Q: What surface of the target does the binder cover?

A: The target is the bacterial DNA-binding global transcriptional activator of the DLP12 prophage. The binder, a nanobody, covers a mostly helical surface where arginines and lysines flank a patch of tyrosines. Every structure and effect described here is computed, and none comes from a binding measurement.

Q: The target sequence is: MIYTSESLIKKRLRDEGTSFTEILRDTRMRYAKKLITSNSYSINVVAQKCGYNSTSYFICAFKDYYGVTPSHYFEKIIGVTDGINKTID

The starting nanobody is: QVQLVESGGGLVQPGRSLRLSCAASGYTIRFSRLAWYRQAPGKQRELVASITIVGTTNYADSVKGRFTISRDNGKNTVYLQMNSLKPEDTAVYYCNVDAPEYWGQGTQVTVSS

Folding the sequences together gives this model.
């Protein structure tokens, strides 16, 4: 039985493809966070700058990566300031 | 300036537990996705676990059910609880912060009889 050469080739192709996809996703999402934090662009412009043709798809990808929507992420930064009307004791 | 300092690594027998900590200074982790990666000799660095801003976790299949990532934003620290350790878990473990991207220097975990 010969398992190693074919299995190794398939594993390498999967690993390389996954690594590129993960690097691209990480790069896009890190850039998106930077742009949102700058408060210089609307969400659809941020999506476009990050290489997304669909704002809806961008919003889903961002939420999957960070756990919050882009708008909610912005609120959490302002939510640090949103506590300006709430005294923290 | 910004430092991520991992601790809690060491030599342990199979089936034992370790708890890794990564303390951040010069940077608040509150609005960051956090992750633990590992790299065994001769292998690519791989994602072990991640935790989102709101605490949603994700794990590599090889560690699911044995490892738990957690965060304490008040202590500016991310943890990796590693239970039921196996020899294949032997690696240098790195903590990671997403953007800006920061990495720790790593802590060695060796699982050997």
């Amino acid at each position: 039985m010969i398992y190693t050469s074919e299995s190794l080739i398939k594993k390498r192709l999967r690993d390389e493809g996954t690594s590129f996809t993960e690097i691209l996703r990480d790069t896009r999402m890190r850039y998106a966070k930077k742009l949102i934090t700058s408060n210089s662009y609307s969400i659809n412009v941020v999506a476009q700058k990050c290489g997304y043709n669909s704002t809806s798809y961008f919003i889903c990808a961002f939420k999957d990566y960070y756990g919050v929507t882009p708008s909610h992420y912005f609120e959490k930064i302002i939510g640090v300031t949103d506590g300006i009307n709430k005294t923290i004791d | 300036q910004v430092q991520l300092v991992e601790s809690g690594g060491g030599l342990v027998q199979p089936g034992r537990s370790l708890r890794l900590s990564c303390a951040a200074s010069g940077y608040t982790i509150r609005f960051s996705r956090l992750a633990w990666y590992r790299q065994a000799p001769g292998k690519q660095r791989e994602l072990v676990a991640s935790i989102t801003i709101v605490g949603t976790t994700n794990y590599a299949d090889s560690v699911k059910g044995r490892f738990t990532i957690s965060r304490d934003n008040g202590k500016n620290t991310v943890y990796l609880q590693m239970n039921s350790l196996k020899p294949e878990d032997t690696a240098v473990y790195y903590c990671n912060v997403d953007a800006p991207e920061y990495w720790g220097q790593g802590t060695q975990v060796t699982v050997s009889s």

With each chain numbered sequentially, rather than by an antibody scheme, what does the binder mutation E101R do?

A: E101, in CDR3, forms a salt bridge with target R30. Each trial is compared with the working design, the best so far, and this one is inferior by the score. The variant has no reliable placement, plausibly because arginine turns attraction into repulsion.

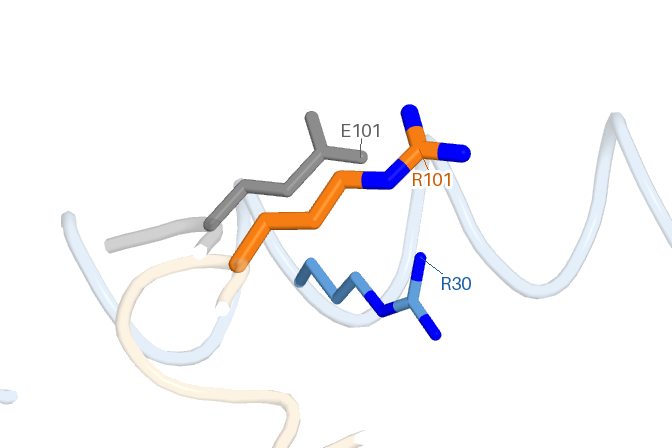
E101R is shown beside target R30, with the old side chain gray, the new one orange and the target blue. In every panel, a dashed line is a polar contact in that particular model; only those that persist from model to model count as bonds in the text.

Q: What about F31V/T52S/D98Y?

A: F31, in CDR1, lies against target K76, I77 and V80 and makes a backbone hydrogen bond to K33. Binder T52, in CDR2, touches target Y66 and G67. Binder D98, in CDR3, pairs with target K33 and hydrogen-bonds to R30 and Y66. Predicted binding is reduced, and the pose is uncertain. Lost packing or lost charge could each contribute.

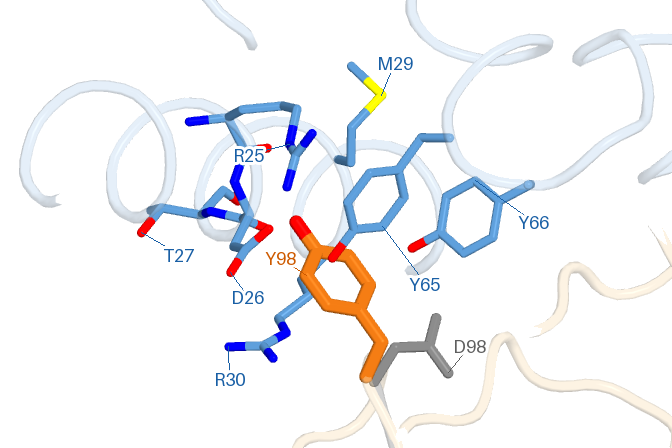
D98Y is overlaid on the earlier pose among target R25, D26, R30, Y65 and Y66.

Q: And R30E/A99P/E101P?

A: The binder's own R30, in CDR1, has no stable contact. A99, in CDR3, touches target R30, the partner of binder E101, and makes a backbone hydrogen bond to target K33. The combination is predicted to be harmful. No clear pose emerges; the prolines may distort CDR3 while removing its salt bridge.

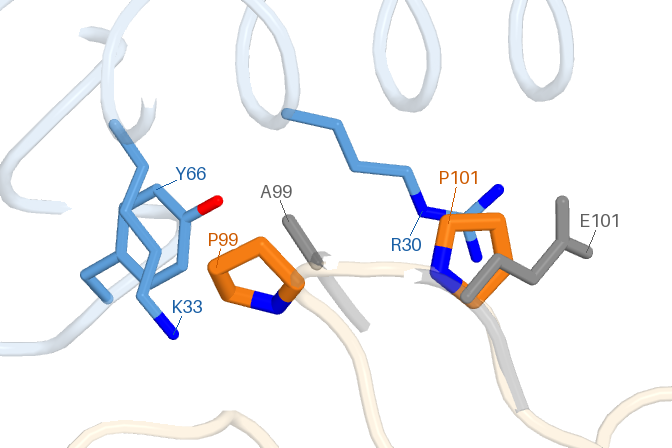
A99P and E101P are overlaid on the earlier pose near target R30, K33 and Y66.

Q: How does A99V fare?

A: The alanine offers target R30 only a small side chain. With valine, predicted binding is essentially unchanged, so alanine stays. Valine keeps the backbone hydrogen bond and touches target R30, K33 and K34, but the wider contact brings no evident benefit.

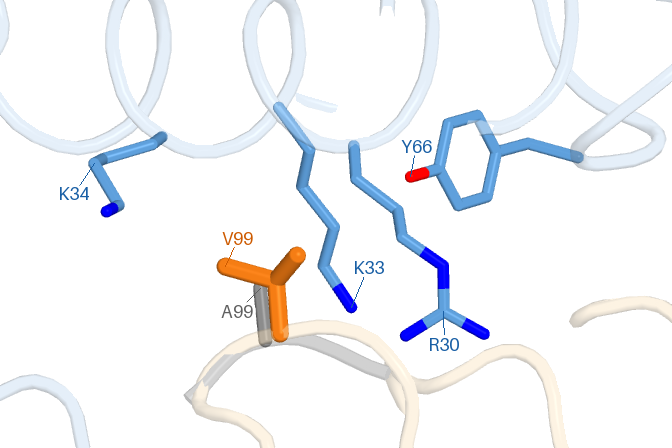
A99V is shown in the new pose with target R30, K33, K34 and Y66.

Q: And A99L?

A: This replaces the same alanine beside target R30 and K33, and is predicted to weaken binding. The binder cannot be placed reliably. Perhaps the site accommodates valine but not leucine's longer reach.

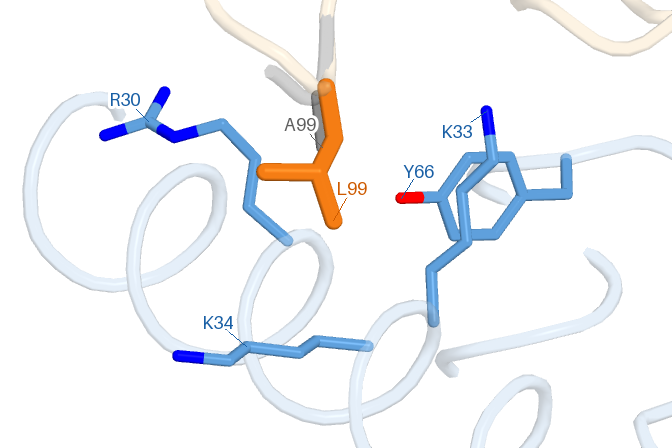
A99L appears with target R30, K33, K34 and Y66.

Q: What happens with E101S?

A: The glutamate paired with target R30 becomes small and neutral, and predicted binding is reduced. The pose is unresolved. Since serine and arginine both fall short, the negative charge itself probably matters.

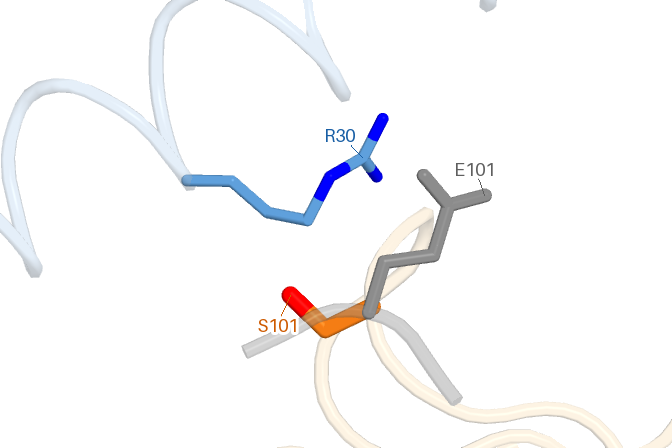
E101S is drawn next to target R30.

Q: What does D98S do?

A: D98 has a salt bridge to target K33 and hydrogen bonds to R30 and Y66. The serine variant is inferior by the score and lacks a dependable pose. A short hydroxyl probably cannot replace a carboxylate among these basic residues.

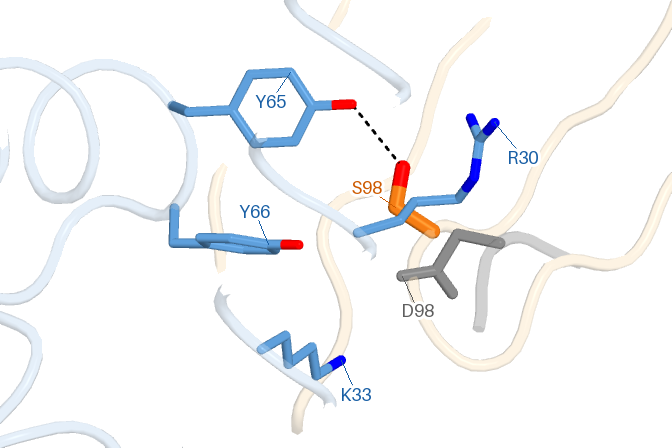
D98S is shown among target R30, K33, Y65 and Y66.

Q: What about N96S?

A: N96, in CDR3, only grazes target R30. Predicted binding is greatly improved, and this becomes the working design. Serine has no stable target contact, but binder P100 now touches target D26, and binder E101 gains a salt bridge to target K34. Target R30 loses its backbone hydrogen bond with binder D98 and its packing with binder A99. The smaller residue may let the loop settle differently, though the contacts do not fully explain so large a gain.

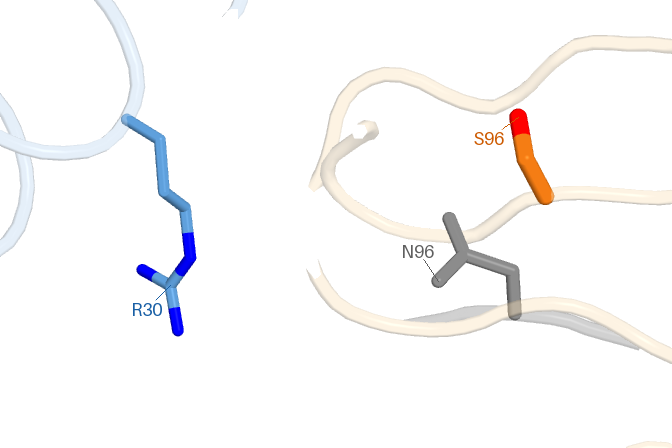
N96S is drawn near target R30.

Q: With S96 in place, what does E101R do?

A: E101 now pairs with both R30 and K34 of the target. Reversing its charge is predicted to be very harmful. No trustworthy pose remains, consistent with repulsion from two positive neighbours.

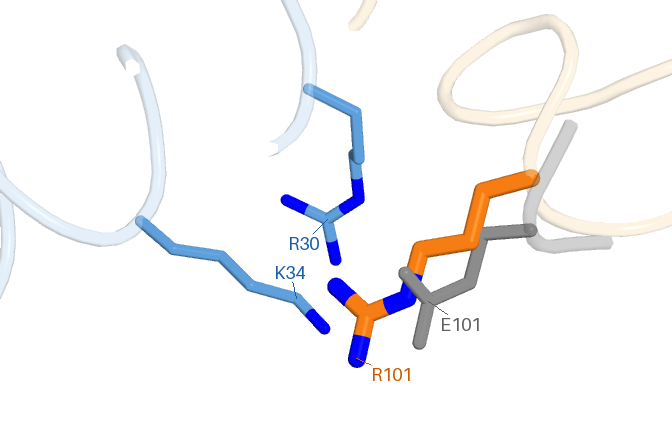
E101R is overlaid on the earlier pose beside target R30 and K34.

Q: And P100S?

A: P100, in CDR3, rests against target D26. The mutation is predicted to weaken binding. Serine only brushes target R30, which gains a backbone hydrogen bond from binder A99 but loses its salt bridge with binder E101. That exchange may account for the cost.

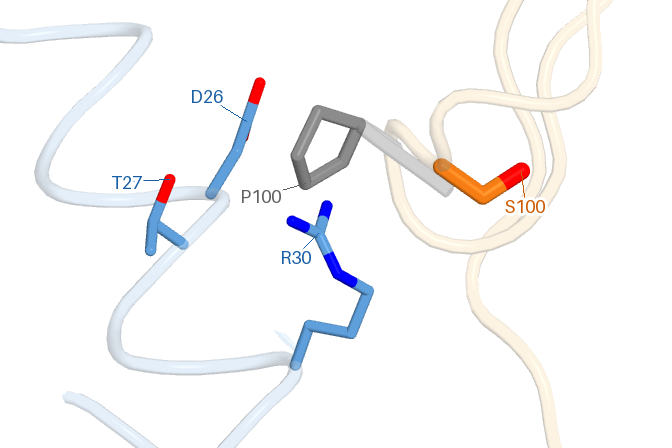
P100S appears with target D26, T27 and R30.

Q: How does Y27W/T52K/I53V fare?

A: Y27, in CDR1, hydrogen-bonds to target R30. In CDR2, T52 touches target Y66 and G67, while I53 touches target Y66 and Y73 and bonds to Y66 backbone to backbone. The variant is far inferior by the score. The binder shifts: its W27 meets target T37 and I77, its K52 pairs with target E22 near the like-charged R25, and its V53 keeps only packing with target Y66. Binder R33 also leaves target Y65. The new contacts apparently cannot repay a loosened hold on the tyrosines.

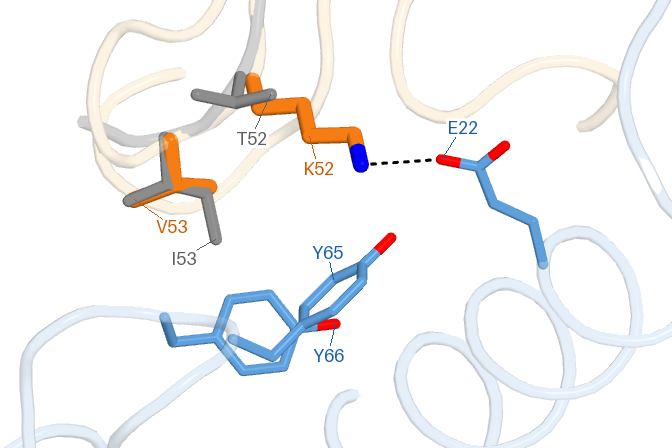
I53V and T52K are shown in the new pose with target E22, Y65 and Y66.

Q: What happens with R30E/S32D/P100S?

A: In CDR1, binder R30 grazes target V80 and binder S32 hydrogen-bonds to target K33; the proline touches target D26. This variant is superior by the score and becomes the working design. Binder E30 has no stable contact, D32 forms a salt bridge with target K33, and S100 hydrogen-bonds to target D26. Binder A99 gains packing with target R30 and Y65, while binder F31 loses its bond to target K33 and binder E101 its bridge to target K34.

Added negative charge plausibly suits this basic surface. Since P100S alone is unfavourable, its companions may outweigh it or change its role, but no single mutation can take the credit.

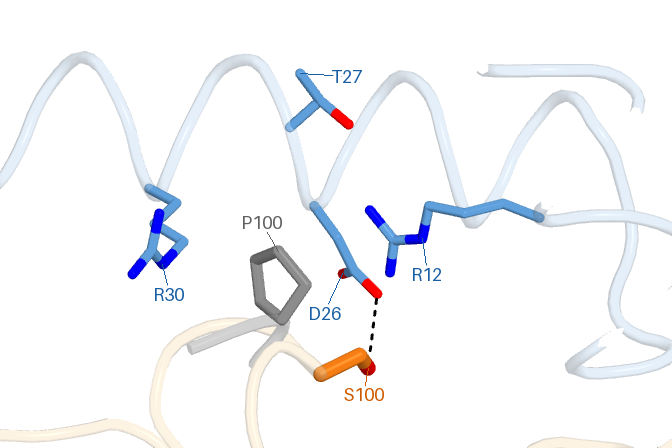
P100S appears with target R12, D26, T27 and R30.

Q: What about I53F/D98N/Y102P?

A: I53 now nestles among target Y66, V68, Y73 and K76. Binder D98 pairs with target R30 and K33, while Y102, in CDR3, has no lasting contact. Predicted binding is sharply reduced, with no reliable pose. Crowding by phenylalanine, the lost charge and a proline-constrained backbone are all possible causes.

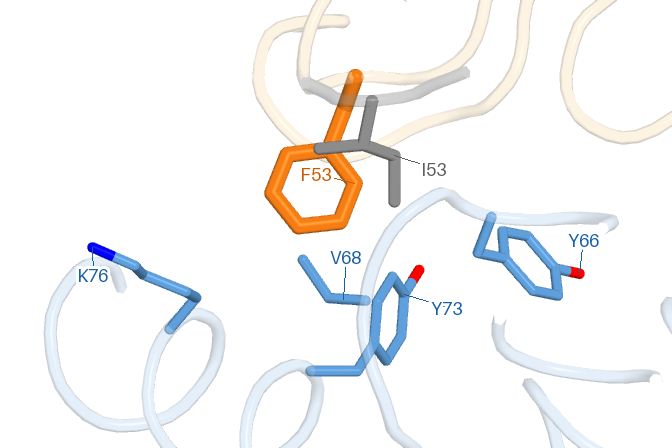
I53F is shown among target Y66, V68, Y73 and K76.

Q: And R33K/D98Q/A99I?

A: R33, in CDR1, lies against target Y65 and Y66 and hydrogen-bonds to Y65, despite the nearby positive R25. Binder D98 holds its salt bridges, and binder A99 touches target D26, R30 and Y65. The set is predicted to weaken binding greatly. Its contacts are uncertain, but lysine lacks arginine's flat end, glutamine lacks charge, and isoleucine may be too bulky.

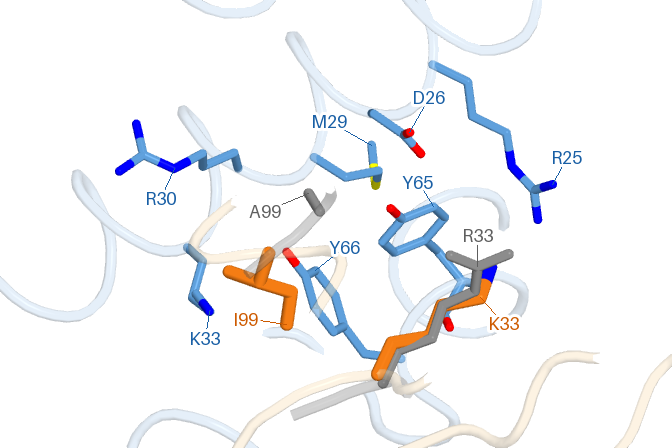
A99I and R33K are overlaid on the earlier pose near target R25, D26, R30, Y65 and Y66.

Q: What does F31R/I53Y/D98E do?

A: F31 touches target K76 and V80, binder I53 sits by the tyrosines, and binder D98 bridges target R30 and K33. The result is far inferior by the score, and its placement is unclear. Glutamate preserves the charge, so its extra length, tyrosine's bulk or an arginine near target K76 may be responsible.

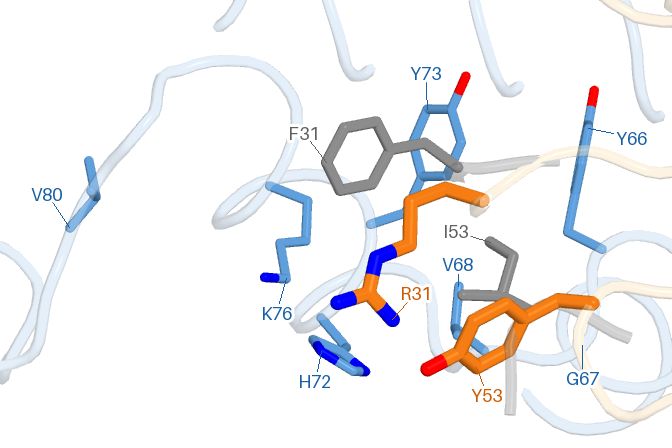
F31R and I53Y are drawn with target Y66, V68, Y73, K76 and V80.

Q: How about F31E/T52F/A99V?

A: These positions contact, respectively, target K76 and V80; Y66 and G67; and D26, R30 and Y65. The mutations are predicted to be very harmful together, and no convincing pose appears. A99V is harmless by the score in the starting design, which casts suspicion on the other two, although the alanine's surroundings now differ.

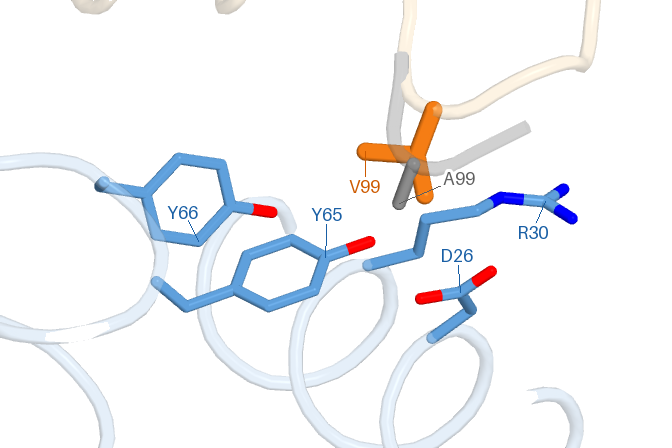
A99V is shown beside target D26, R30, Y65 and Y66.

Q: And F31L/D32T/R33H?

A: This CDR1 stretch supplies packing against target K76 and V80, a salt bridge to K33 and a hydrogen bond to Y65. Predicted binding is greatly reduced. Without a dependable pose, one can only infer that shorter side chains and a lost acid give up some of those interactions.

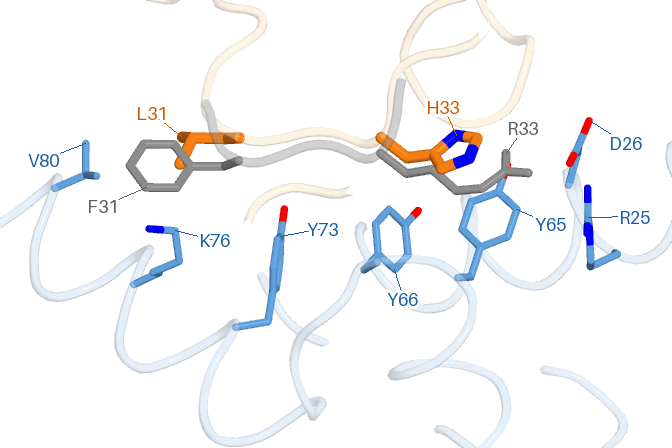
R33H and F31L appear with target R25, Y65, Y66, K76 and V80.

Q: What happens with E101P?

A: E101 lies against target R30 and forms a salt bridge with it. Proline is predicted to weaken binding severely. It merely skims target E16 and R30, and that arginine also loses its bridge to binder D98 and its packing with binder A99. The glutamate may help position the whole loop, or proline may bend it out of place.

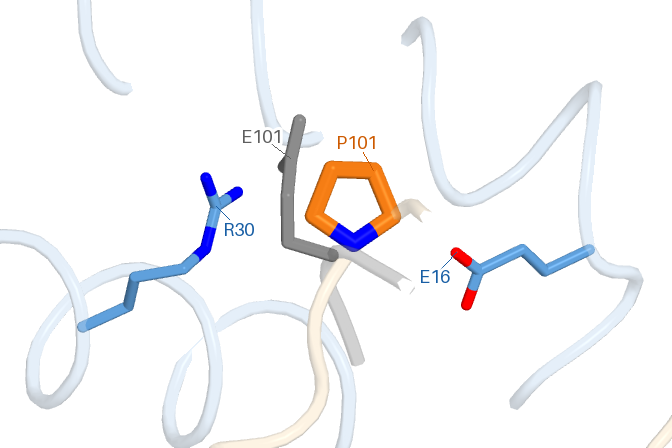
E101P is drawn with target E16 and R30.

Q: Which design is best overall?

A: The one carrying R30E/S32D/N96S/P100S. It is far superior to the start by the score, and its interface is predicted with moderate confidence.

Its sequence is: QVQLVESGGGLVQPGRSLRLSCAASGYTIEFDRLAWYRQAPGKQRELVASITIVGTTNYADSVKGRFTISRDNGKNTVYLQMNSLKPEDTAVYYCSVDASEYWGQGTQVTVSS

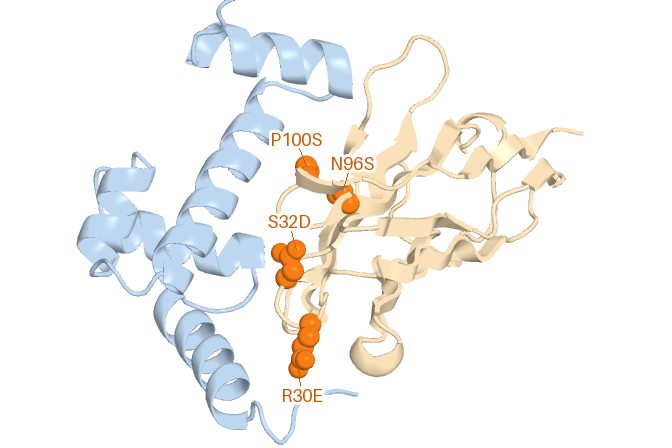
The whole final complex shows the target in pale blue and the binder in pale orange, with side chains that differ from the start as orange spheres.

Q: What does this target want from a binder?

A: The predictions favor acids facing target R30 and K33. Binder D98 and E101 have the clearest support, from single mutations, while D32 is supported only as part of a group. They also favor serine over asparagine at binder position 96, just outside the contact surface, and a small residue at 99. Binder S100 can hydrogen-bond to target D26, but its value appears to depend on context.

Around the target's tyrosines and V80, the favored binder keeps aromatic F31, arginine at 33, compact T52, and aliphatic I53 and V54, with I53 bonded to the backbone of target Y66. That advice is less certain, since V54 is never varied and the others change only in combinations. The predictions argue against neutralizing the CDR3 acids, placing arginine or proline at 101, or putting leucine at 99.